Student: The target is a lipocalin-like protein from Flavobacterium, or one domain of it: MKKITLNLIIILLLQSCNENKTIKYLKLNDNQTLKKGEWLSSTDSLAGISIRENKIAFFKKMVFNSEDICGFSIIDSIHKNDNSEKKIGMFLLVVKNKDTTKYKILKRSEKLLVIENKGTTETYKFWR

The starting design is an 80-residue minibinder: QTLEEKVLDFLRSEEFIEEIKGFDGFDERLIRGKAFKEAKKIIKENPNLSDEELKKKILDFFPKLLKKLKTNPNFEEVIQ

Structure prediction before any mutation:
């Protein structure tokens, strides 16, 4: 367990101090990833996502460039009460240089991935 | 249909895919991306080429593209 990650979680907890019984925080999920391979957009069969280990590349027109290859992680949204914590949702965190994009994962299965960013929802179907 | 769209159609065609079929270590989408960048330069430098002349110049550039990719690898191949 990384001490920097734990300290970040503690800081987020302190900022929720007015919620007497419920604390909200984000936690890195080391055991979660996306299925390796290609995912195609449901609205554009020439667009999609390529997943390789800890790397992700969004492509359009069946093209991506080297700068489109980013690191990614999965993070959980946690609600903690007195004696319990509950995973409420998940986020896909995509890191490009010093910029980070956070996608809310609305649905994830072996064959379907639905993500949202800034009110825009994208649906991907696993291809291979 | 724009000239850039015609170029992308060619770069997705069986003719082009066959030309890059034996190039290991790089995803075809990445190769296509680099080829498209070079094709835009060819168009800018030669604005009056026919479609066939443009295809030929793109394919003639291909050995240089492959050498350039080998000296600057970035992304592993996509799962087949």
């Amino acid at each position: 367990m990384k001490k920097i990650t734990l300290n970040l979680i503690i800081i987020l907890l302190l900022q929720s101090c007015n919620e007497n019984k419920t604390i909200k925080y984000l936690k890195l999920n080391d055991n979660q990833t996306l299925k390796k391979g290609e995912w195609l957009s449901s609205t554009d069969s020439l667009a999609g996502i390529s997943i390789r280990e800890n790397k992700i590349a969004f492509f359009k027109k069946m093209v991506f460039n080297s700068e489109d290859i980013c690191g990614f992680s999965i993070i959980d949204s946690i609600h903690k009460n007195d004696n319990s914590e509950k995973k409420i949702g998940m986020f896909l965190l995509v890191v490009k240089n010093k910029d980070t994009t956070k996608y809310k994962i609305l649905k994830r299965s072996e064959k379907l991935l639905v993500i949202e960013n800034k009110g825009t929802t994208e649906t991907y179907k696993f291809w291979r | 249909q724009t000239l850039e769209e015609k170029v992308l159609d060619f770069l997705r065609s069986e003719e082009f895919i066959e030309e890059i079929k034996g190039f290991d270590g790089f995803d075809e989408r990445l190769i296509r991306g680099k080829a498209f960048k070079e094709a835009k330069k060819i168009i800018k430098e030669n604005p009056n080429l026919s479609d066939e002349e443009l295809k030929k110049k793109i394919l003639d550039f291909f050995p240089k593209l492959l050498k350039k990719l080998k000296t600057n690898p970035n992304f592993e191949e996509v799962i087949q």

How does it sit on the target?

Tutor: Every structure and outcome here is a computed prediction, not a laboratory measurement. The binder's third helix lies along the target loop from Lys61 to Asn65. Binder Arg29 rests against target Glu38, Phe59, Met62, Val63 and Phe64, while binder Leu30, Arg32, Lys34 and Lys37 meet that loop or the short helix after it. From the first helix, Leu8 and Arg12 reach target Lys61. From the fifth, Phe75 and Val78 lean on target Arg52.

Student: The first trial combines Arg12Met and Lys37Trp. Arg12 hydrogen-bonds to the backbone of target Lys61, while Lys37 touches target Asn65 and forms a salt bridge with Glu67. Is the variant predicted to bind less well than the start?

Tutor: Yes, less well, and it has no reliable pose from which to read new contacts. Methionine cannot donate that hydrogen bond and tryptophan cannot form the salt bridge, so either loss may matter. The start remains the running best.

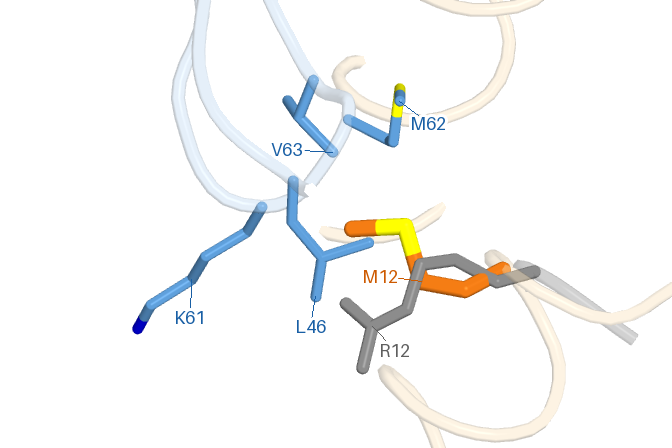
Arg12Met is overlaid on the earlier pose near target Lys61 and Met62, with the old side chain gray, the new one orange and target residues blue. Each close-up shows one of several predicted models, with close polar atoms joined by dashes; the text follows the consensus of the predictions, so the two can differ.

Student: Arg12Ile replaces the same hydrogen-bond donor, and Glu77Arg changes a fifth-helix residue that grazes target Arg52. With both, is predicted binding tightened or loosened?

Tutor: Loosened, by the look of it, with the binder's placement uncertain. Isoleucine's side chain offers no hydrogen bond, and a new arginine might repel target Arg52, but the effects cannot be separated.

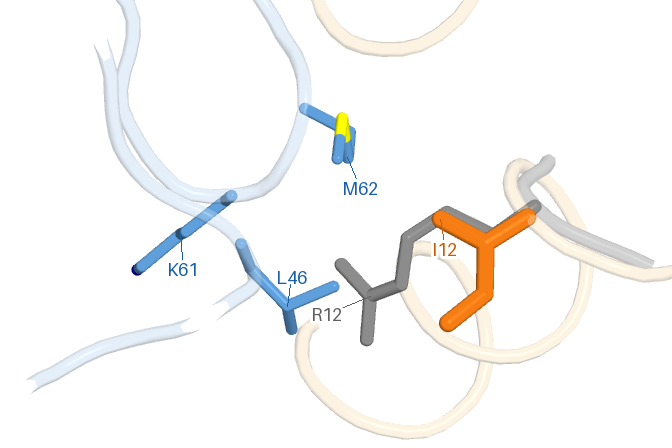
Arg12Ile is overlaid on the earlier pose beside target Leu46, Lys61 and Met62.

Student: Leu30, in the third helix, lies against target Phe64 and Asn65. Is the Leu30Val variant predicted to bind more strongly?

Tutor: No, it appears to bind more weakly, and no clear pose emerges. Valine is also hydrophobic, but it is shorter and less suited to helices, so it may fall short of target Phe64 or unsettle the helix.

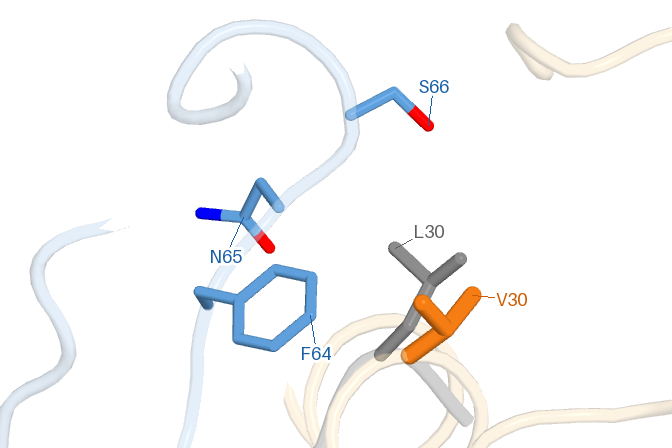
Leu30Val is overlaid on the earlier pose beside target Phe64, Asn65 and Ser66.

Student: Arg12Leu comes alone, at the contact with target Lys61's backbone. Does it make a better or a worse binder?

Tutor: A worse binder, in the prediction, and one without a dependable placement. This isolates position 12 and suggests that nonpolar bulk cannot stand in for arginine's polar tip.

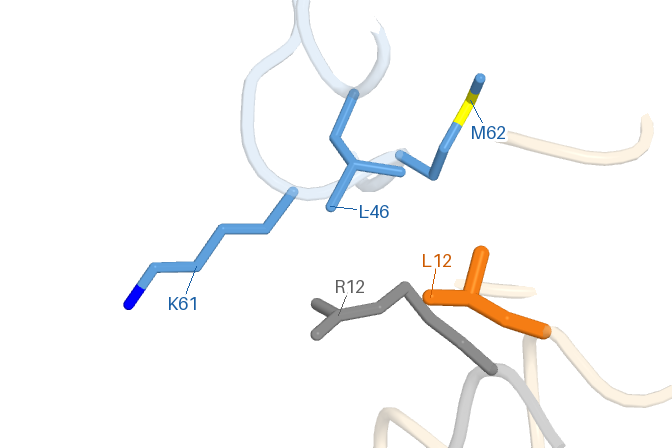
Arg12Leu is shown with target Leu46, Lys61 and Met62.

Student: Arg12Lys keeps a positive charge at that backbone contact. Is it an upgrade?

Tutor: No, a predicted downgrade, with the pose unresolved. Charge alone seems insufficient. Arginine reaches farther, and its flat guanidinium group offers hydrogen-bond geometries that lysine may be unable to match.

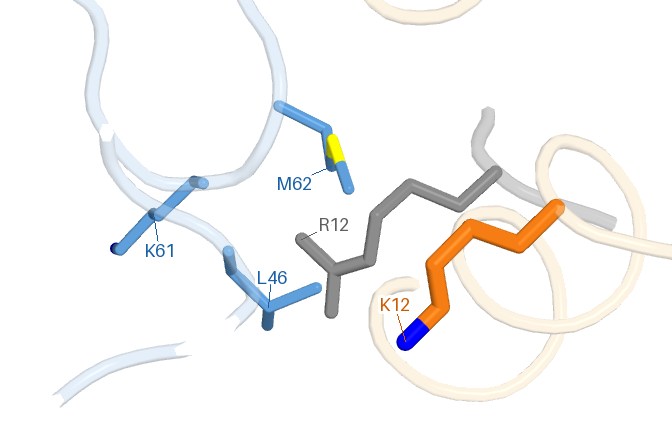
Arg12Lys is shown with target Leu46, Lys61 and Met62.

Student: Now Arg12Leu, at the same contact, comes with Ile79Met. Ile79, in the fifth helix, just brushes target Lys36 and Arg52. Does the pair favour binding or disfavour it?

Tutor: Disfavours it, as modelled, leaving no trustworthy contacts. Arg12Leu alone already fares worse, so all this shows about Ile79Met is that it brings no rescue.

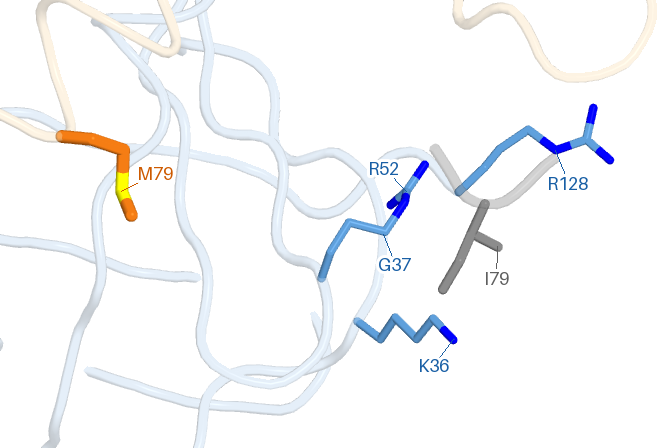
Ile79Met is overlaid on the earlier pose near target Lys36, Arg52 and Arg128.

Student: Gly25, at the start of the third helix, has no consistent target contact. Is the Gly25Ser variant expected to bind less well than the running best?

Tutor: No, about as well. Ser25 meets target Glu38 and the pose shifts. Binder Asp24 gains a salt bridge with target Arg52, and binder Phe26 settles against target Ser50 and Ile51. Binder Asp27 leaves both target Phe64 and the like-charged Glu38, while binder Arg12 loses its hydrogen bond. Gains and losses plausibly cancel, and the substitution is not carried forward.

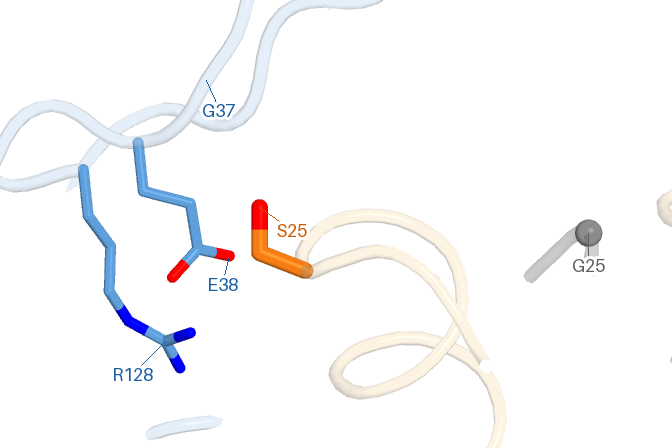
Gly25Ser is shown near target Gly37, Glu38 and Arg128, with the old binder overlaid on the new pose.

Student: Arg29Asn comes with Arg32Val. Arg29 spans the target patch around Phe59 and shares a backbone-to-backbone hydrogen bond with Phe64. Binder Arg32 rests on target Met62 and Val63 and hydrogen-bonds to Met62's backbone. Is modelled binding tightened or loosened?

Tutor: Loosened, it seems, and the binder finds no convincing position. Both replacements are shorter and probably cover less of the loop, though neither can be blamed individually.

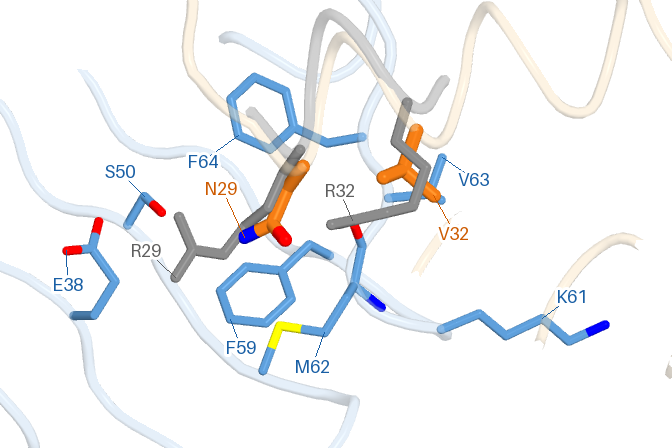
Arg29Asn and Arg32Val are overlaid on the earlier pose near target Glu38, Phe59, Met62, Val63 and Phe64.

Student: Lys34, in the third helix, hydrogen-bonds to target Ser66. Is the Lys34Leu variant predicted to bind more strongly?

Tutor: No, it appears to bind more weakly, with its orientation in doubt. Leucine's side chain cannot hydrogen-bond to serine, so the starting pose may lose a useful polar contact.

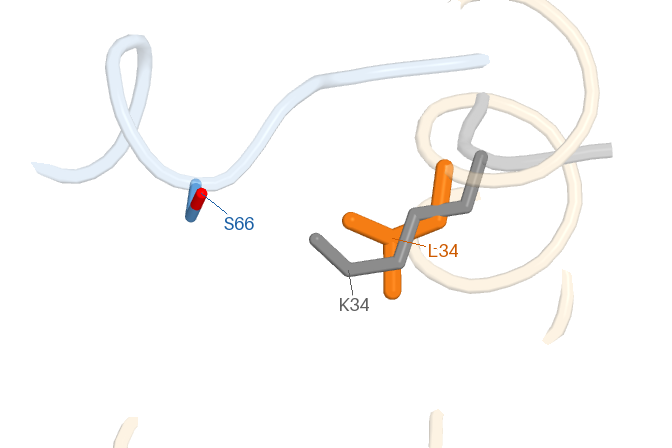
Lys34Leu is shown with target Ser66.

Student: Lys37Thr changes the partner of target Asn65 and Glu67, and Glu76Asp changes a fifth-helix residue with no lasting contact. Do they make a better or a worse binder?

Tutor: A worse binder, by prediction, with no settled interface. Short, neutral threonine cannot keep the salt bridge, which is a likely cause, although aspartate could also weaken the fifth helix.

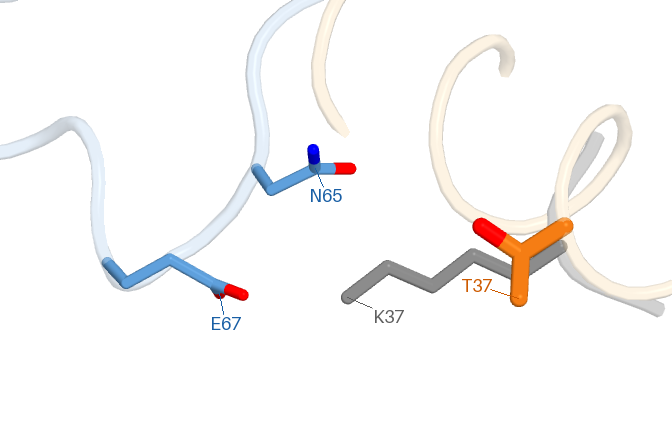
Lys37Thr is overlaid on the earlier pose beside target Asn65 and Glu67.

Student: Arg29Ala alone changes the residue lying across target Glu38, Phe59 and Met62 through Phe64. Is it an upgrade?

Tutor: No, a computed downgrade, without a credible pose. Alanine can still make backbone hydrogen bonds, so the likelier problem is that a methyl group covers too little of this largely hydrophobic patch.

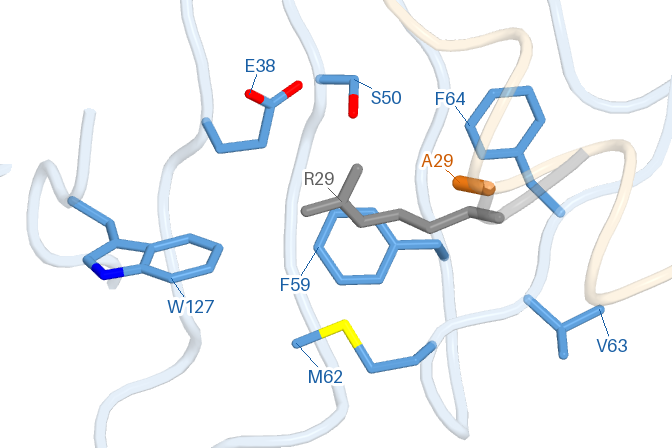
Arg29Ala is overlaid on the earlier pose near target Glu38, Phe59, Met62 and Phe64.

Student: Leu30Phe comes with Val78Leu. Leu30 touches target Phe64 and Asn65, and Val78 touches target Arg52. Do these substitutions favour binding or disfavour it?

Tutor: They are predicted to disfavour it, and the new contacts are uncertain. Either larger side chain might crowd the interface. Together with Leu30Val, this hints that position 30 needs a particular shape, but Val78Leu clouds that reading.

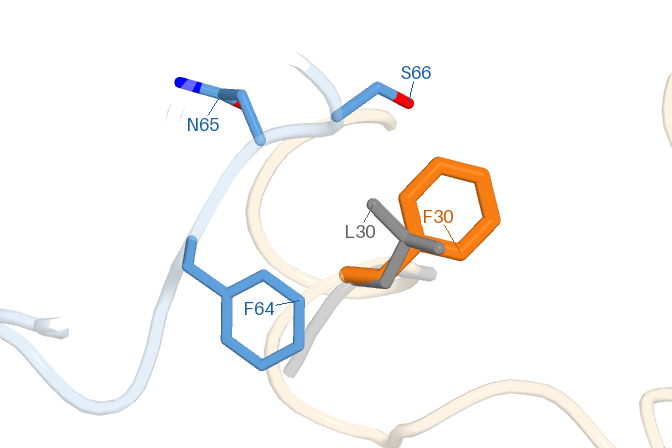
Leu30Phe is overlaid on the earlier pose beside target Phe64, Asn65 and Ser66.

Student: Arg12Phe and Arg29Gly change the contacts with target Lys61 and the Phe59 patch, respectively. Is this variant expected to bind less well than the running best?

Tutor: Yes, less well, and it cannot be placed reliably. Phenylalanine lacks arginine's hydrogen-bonding tip, while glycine leaves the patch uncovered and makes a helix more flexible. Any of these could contribute.

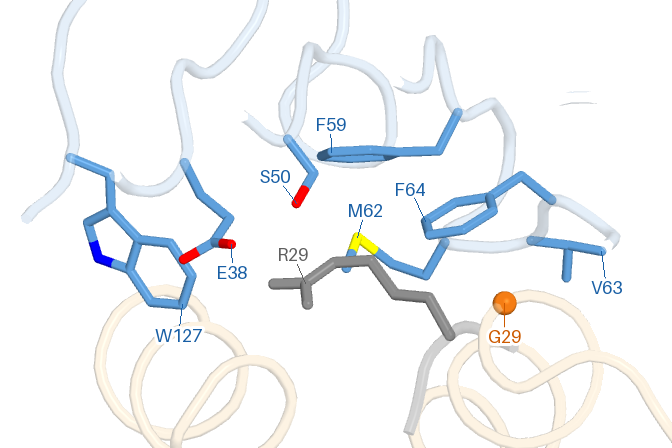
Arg29Gly is shown with target Glu38, Phe59, Met62 and Phe64.

Student: Gln80, at the binder's C-terminus, makes no regular contact with the target. With Gln80Phe, is predicted binding tightened or loosened?

Tutor: Loosened, by the look of it, with no well-defined pose. The contacts do not explain this result.

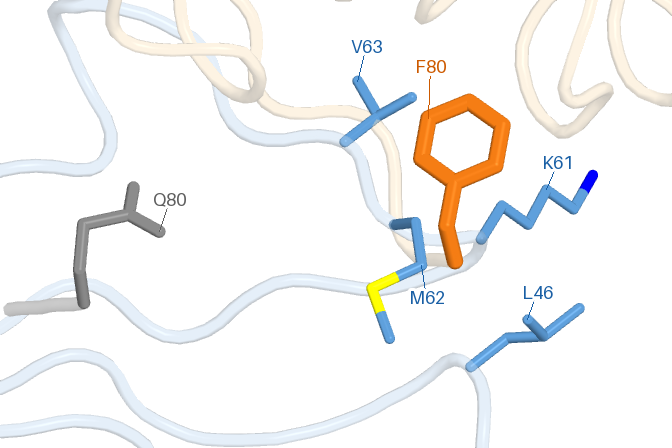
Gln80Phe is overlaid on the earlier pose with target Leu46, Lys61, Met62 and Val63.

Student: Lys37Leu changes the salt-bridge partner of target Glu67, and Ile79Leu changes a residue skimming target Lys36 and Arg52. Is the variant predicted to bind more strongly?

Tutor: No, it appears to bind more weakly, and its placement is unclear. Losing the salt bridge would fit all three Lys37 variants, but each carries a second substitution. The start is still the running best.

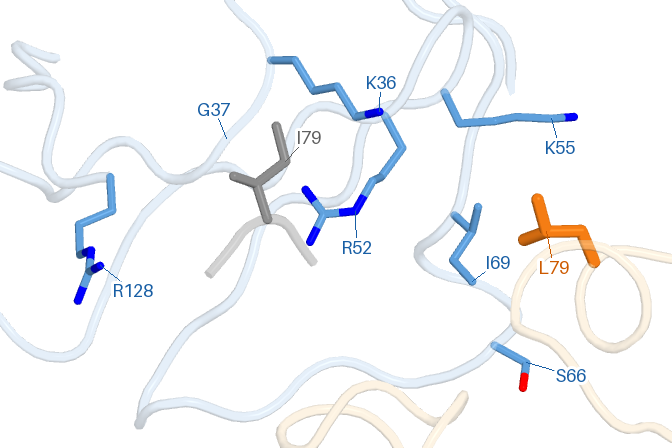
Ile79Leu is overlaid on the earlier pose near target Lys36, Arg52, Lys55 and Ile69.

Student: Arg29Leu changes the residue that covers target Glu38, Phe59, Met62, Val63 and Phe64 and bonds to Phe64's backbone. Does it make a better or a worse binder?

Tutor: A far better binder, according to the prediction, and it becomes the running best. Leu29 keeps target Glu38, Phe59, Met62 and Phe64, giving up Val63 and the backbone bond. Leucine probably suits this greasy patch because it supplies nonpolar bulk that alanine, glycine and asparagine lack, without burying a charge as arginine may.

The pose also shifts. Binder Asp24 forms a salt bridge with target Arg52, and binder Phe26 touches target Ser50 and makes a backbone hydrogen bond to Glu38. Binder Asp27 leaves target Phe64 and Glu38, presumably easing repulsion between the acids. Binder Lys34 loses its bond to target Ser66, so that bond seems dispensable in this pose. Gly25Ser brings some of the same changes without a gain, which suggests that leucine's own fit matters.

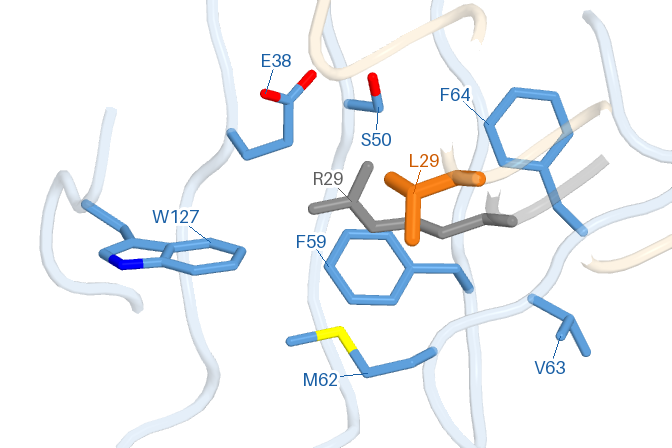
Arg29Leu is shown with target Glu38, Ser50, Phe59, Met62 and Phe64.

Student: On top of Arg29Leu come Lys21Glu, in a loop, and Phe36Tyr, in the third helix. Neither old residue has a persistent target contact. Is the pair an upgrade?

Tutor: Yes, a predicted upgrade, and both are kept. Glu21 still makes no steady contact, and Tyr36 only brushes target Lys61 and Val63. Its hydroxyl may suit the edge of the interface, or the charge reversal may help at a distance. These contacts explain little, and neither substitution can take the credit alone.

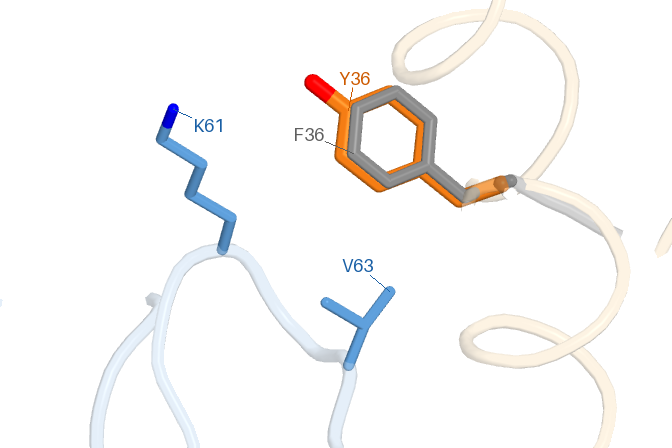
Phe36Tyr is shown with target Lys61 and Val63.

Student: Which design is best overall?

Tutor: The one carrying Lys21Glu, Arg29Leu and Phe36Tyr, which has a confidently modelled interface and is predicted to bind far better than the start: QTLEEKVLDFLRSEEFIEEIEGFDGFDELLIRGKAYKEAKKIIKENPNLSDEELKKKILDFFPKLLKKLKTNPNFEEVIQ

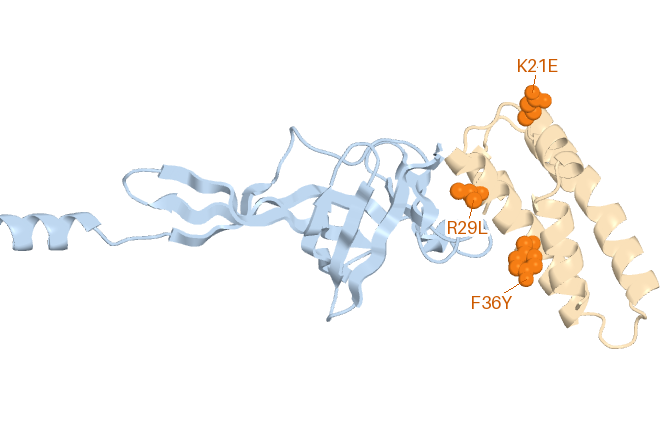
The whole complex shows the target in pale blue and the binder in pale orange, with the Lys21Glu, Arg29Leu and Phe36Tyr side chains as orange spheres.

Student: What does this target want from a binder?

Tutor: The predictions favour a hydrophobic centre around target Phe64, which binder Phe26, Leu29 and Leu30 all touch. Leucine is the best residue tried at both 29 and 30. Leu29 also covers target Phe59 and Met62, while the aromatic Phe26 extends to target Ser50, Arg52, Lys55 and Ile69.

Around that centre, they favour arginines at binder positions 12 and 32, hydrogen-bonding to the backbone of target Lys61 and Met62, with the evidence firmer for Arg12. Complementary charges complete the rim: binder Asp24 and Asp27 pair with target Arg52, binder Glu28 with target Arg128, and binder Lys37 with target Glu67, though none of these bridges is tested alone.

At least in the starting design, the predictions argue against replacing Arg12, even with lysine, putting small residues at 29 or 30, or introducing leucine at 34 or phenylalanine at 80. They favour well-fitted nonpolar side chains on the central patch, with long polar ones kept around it.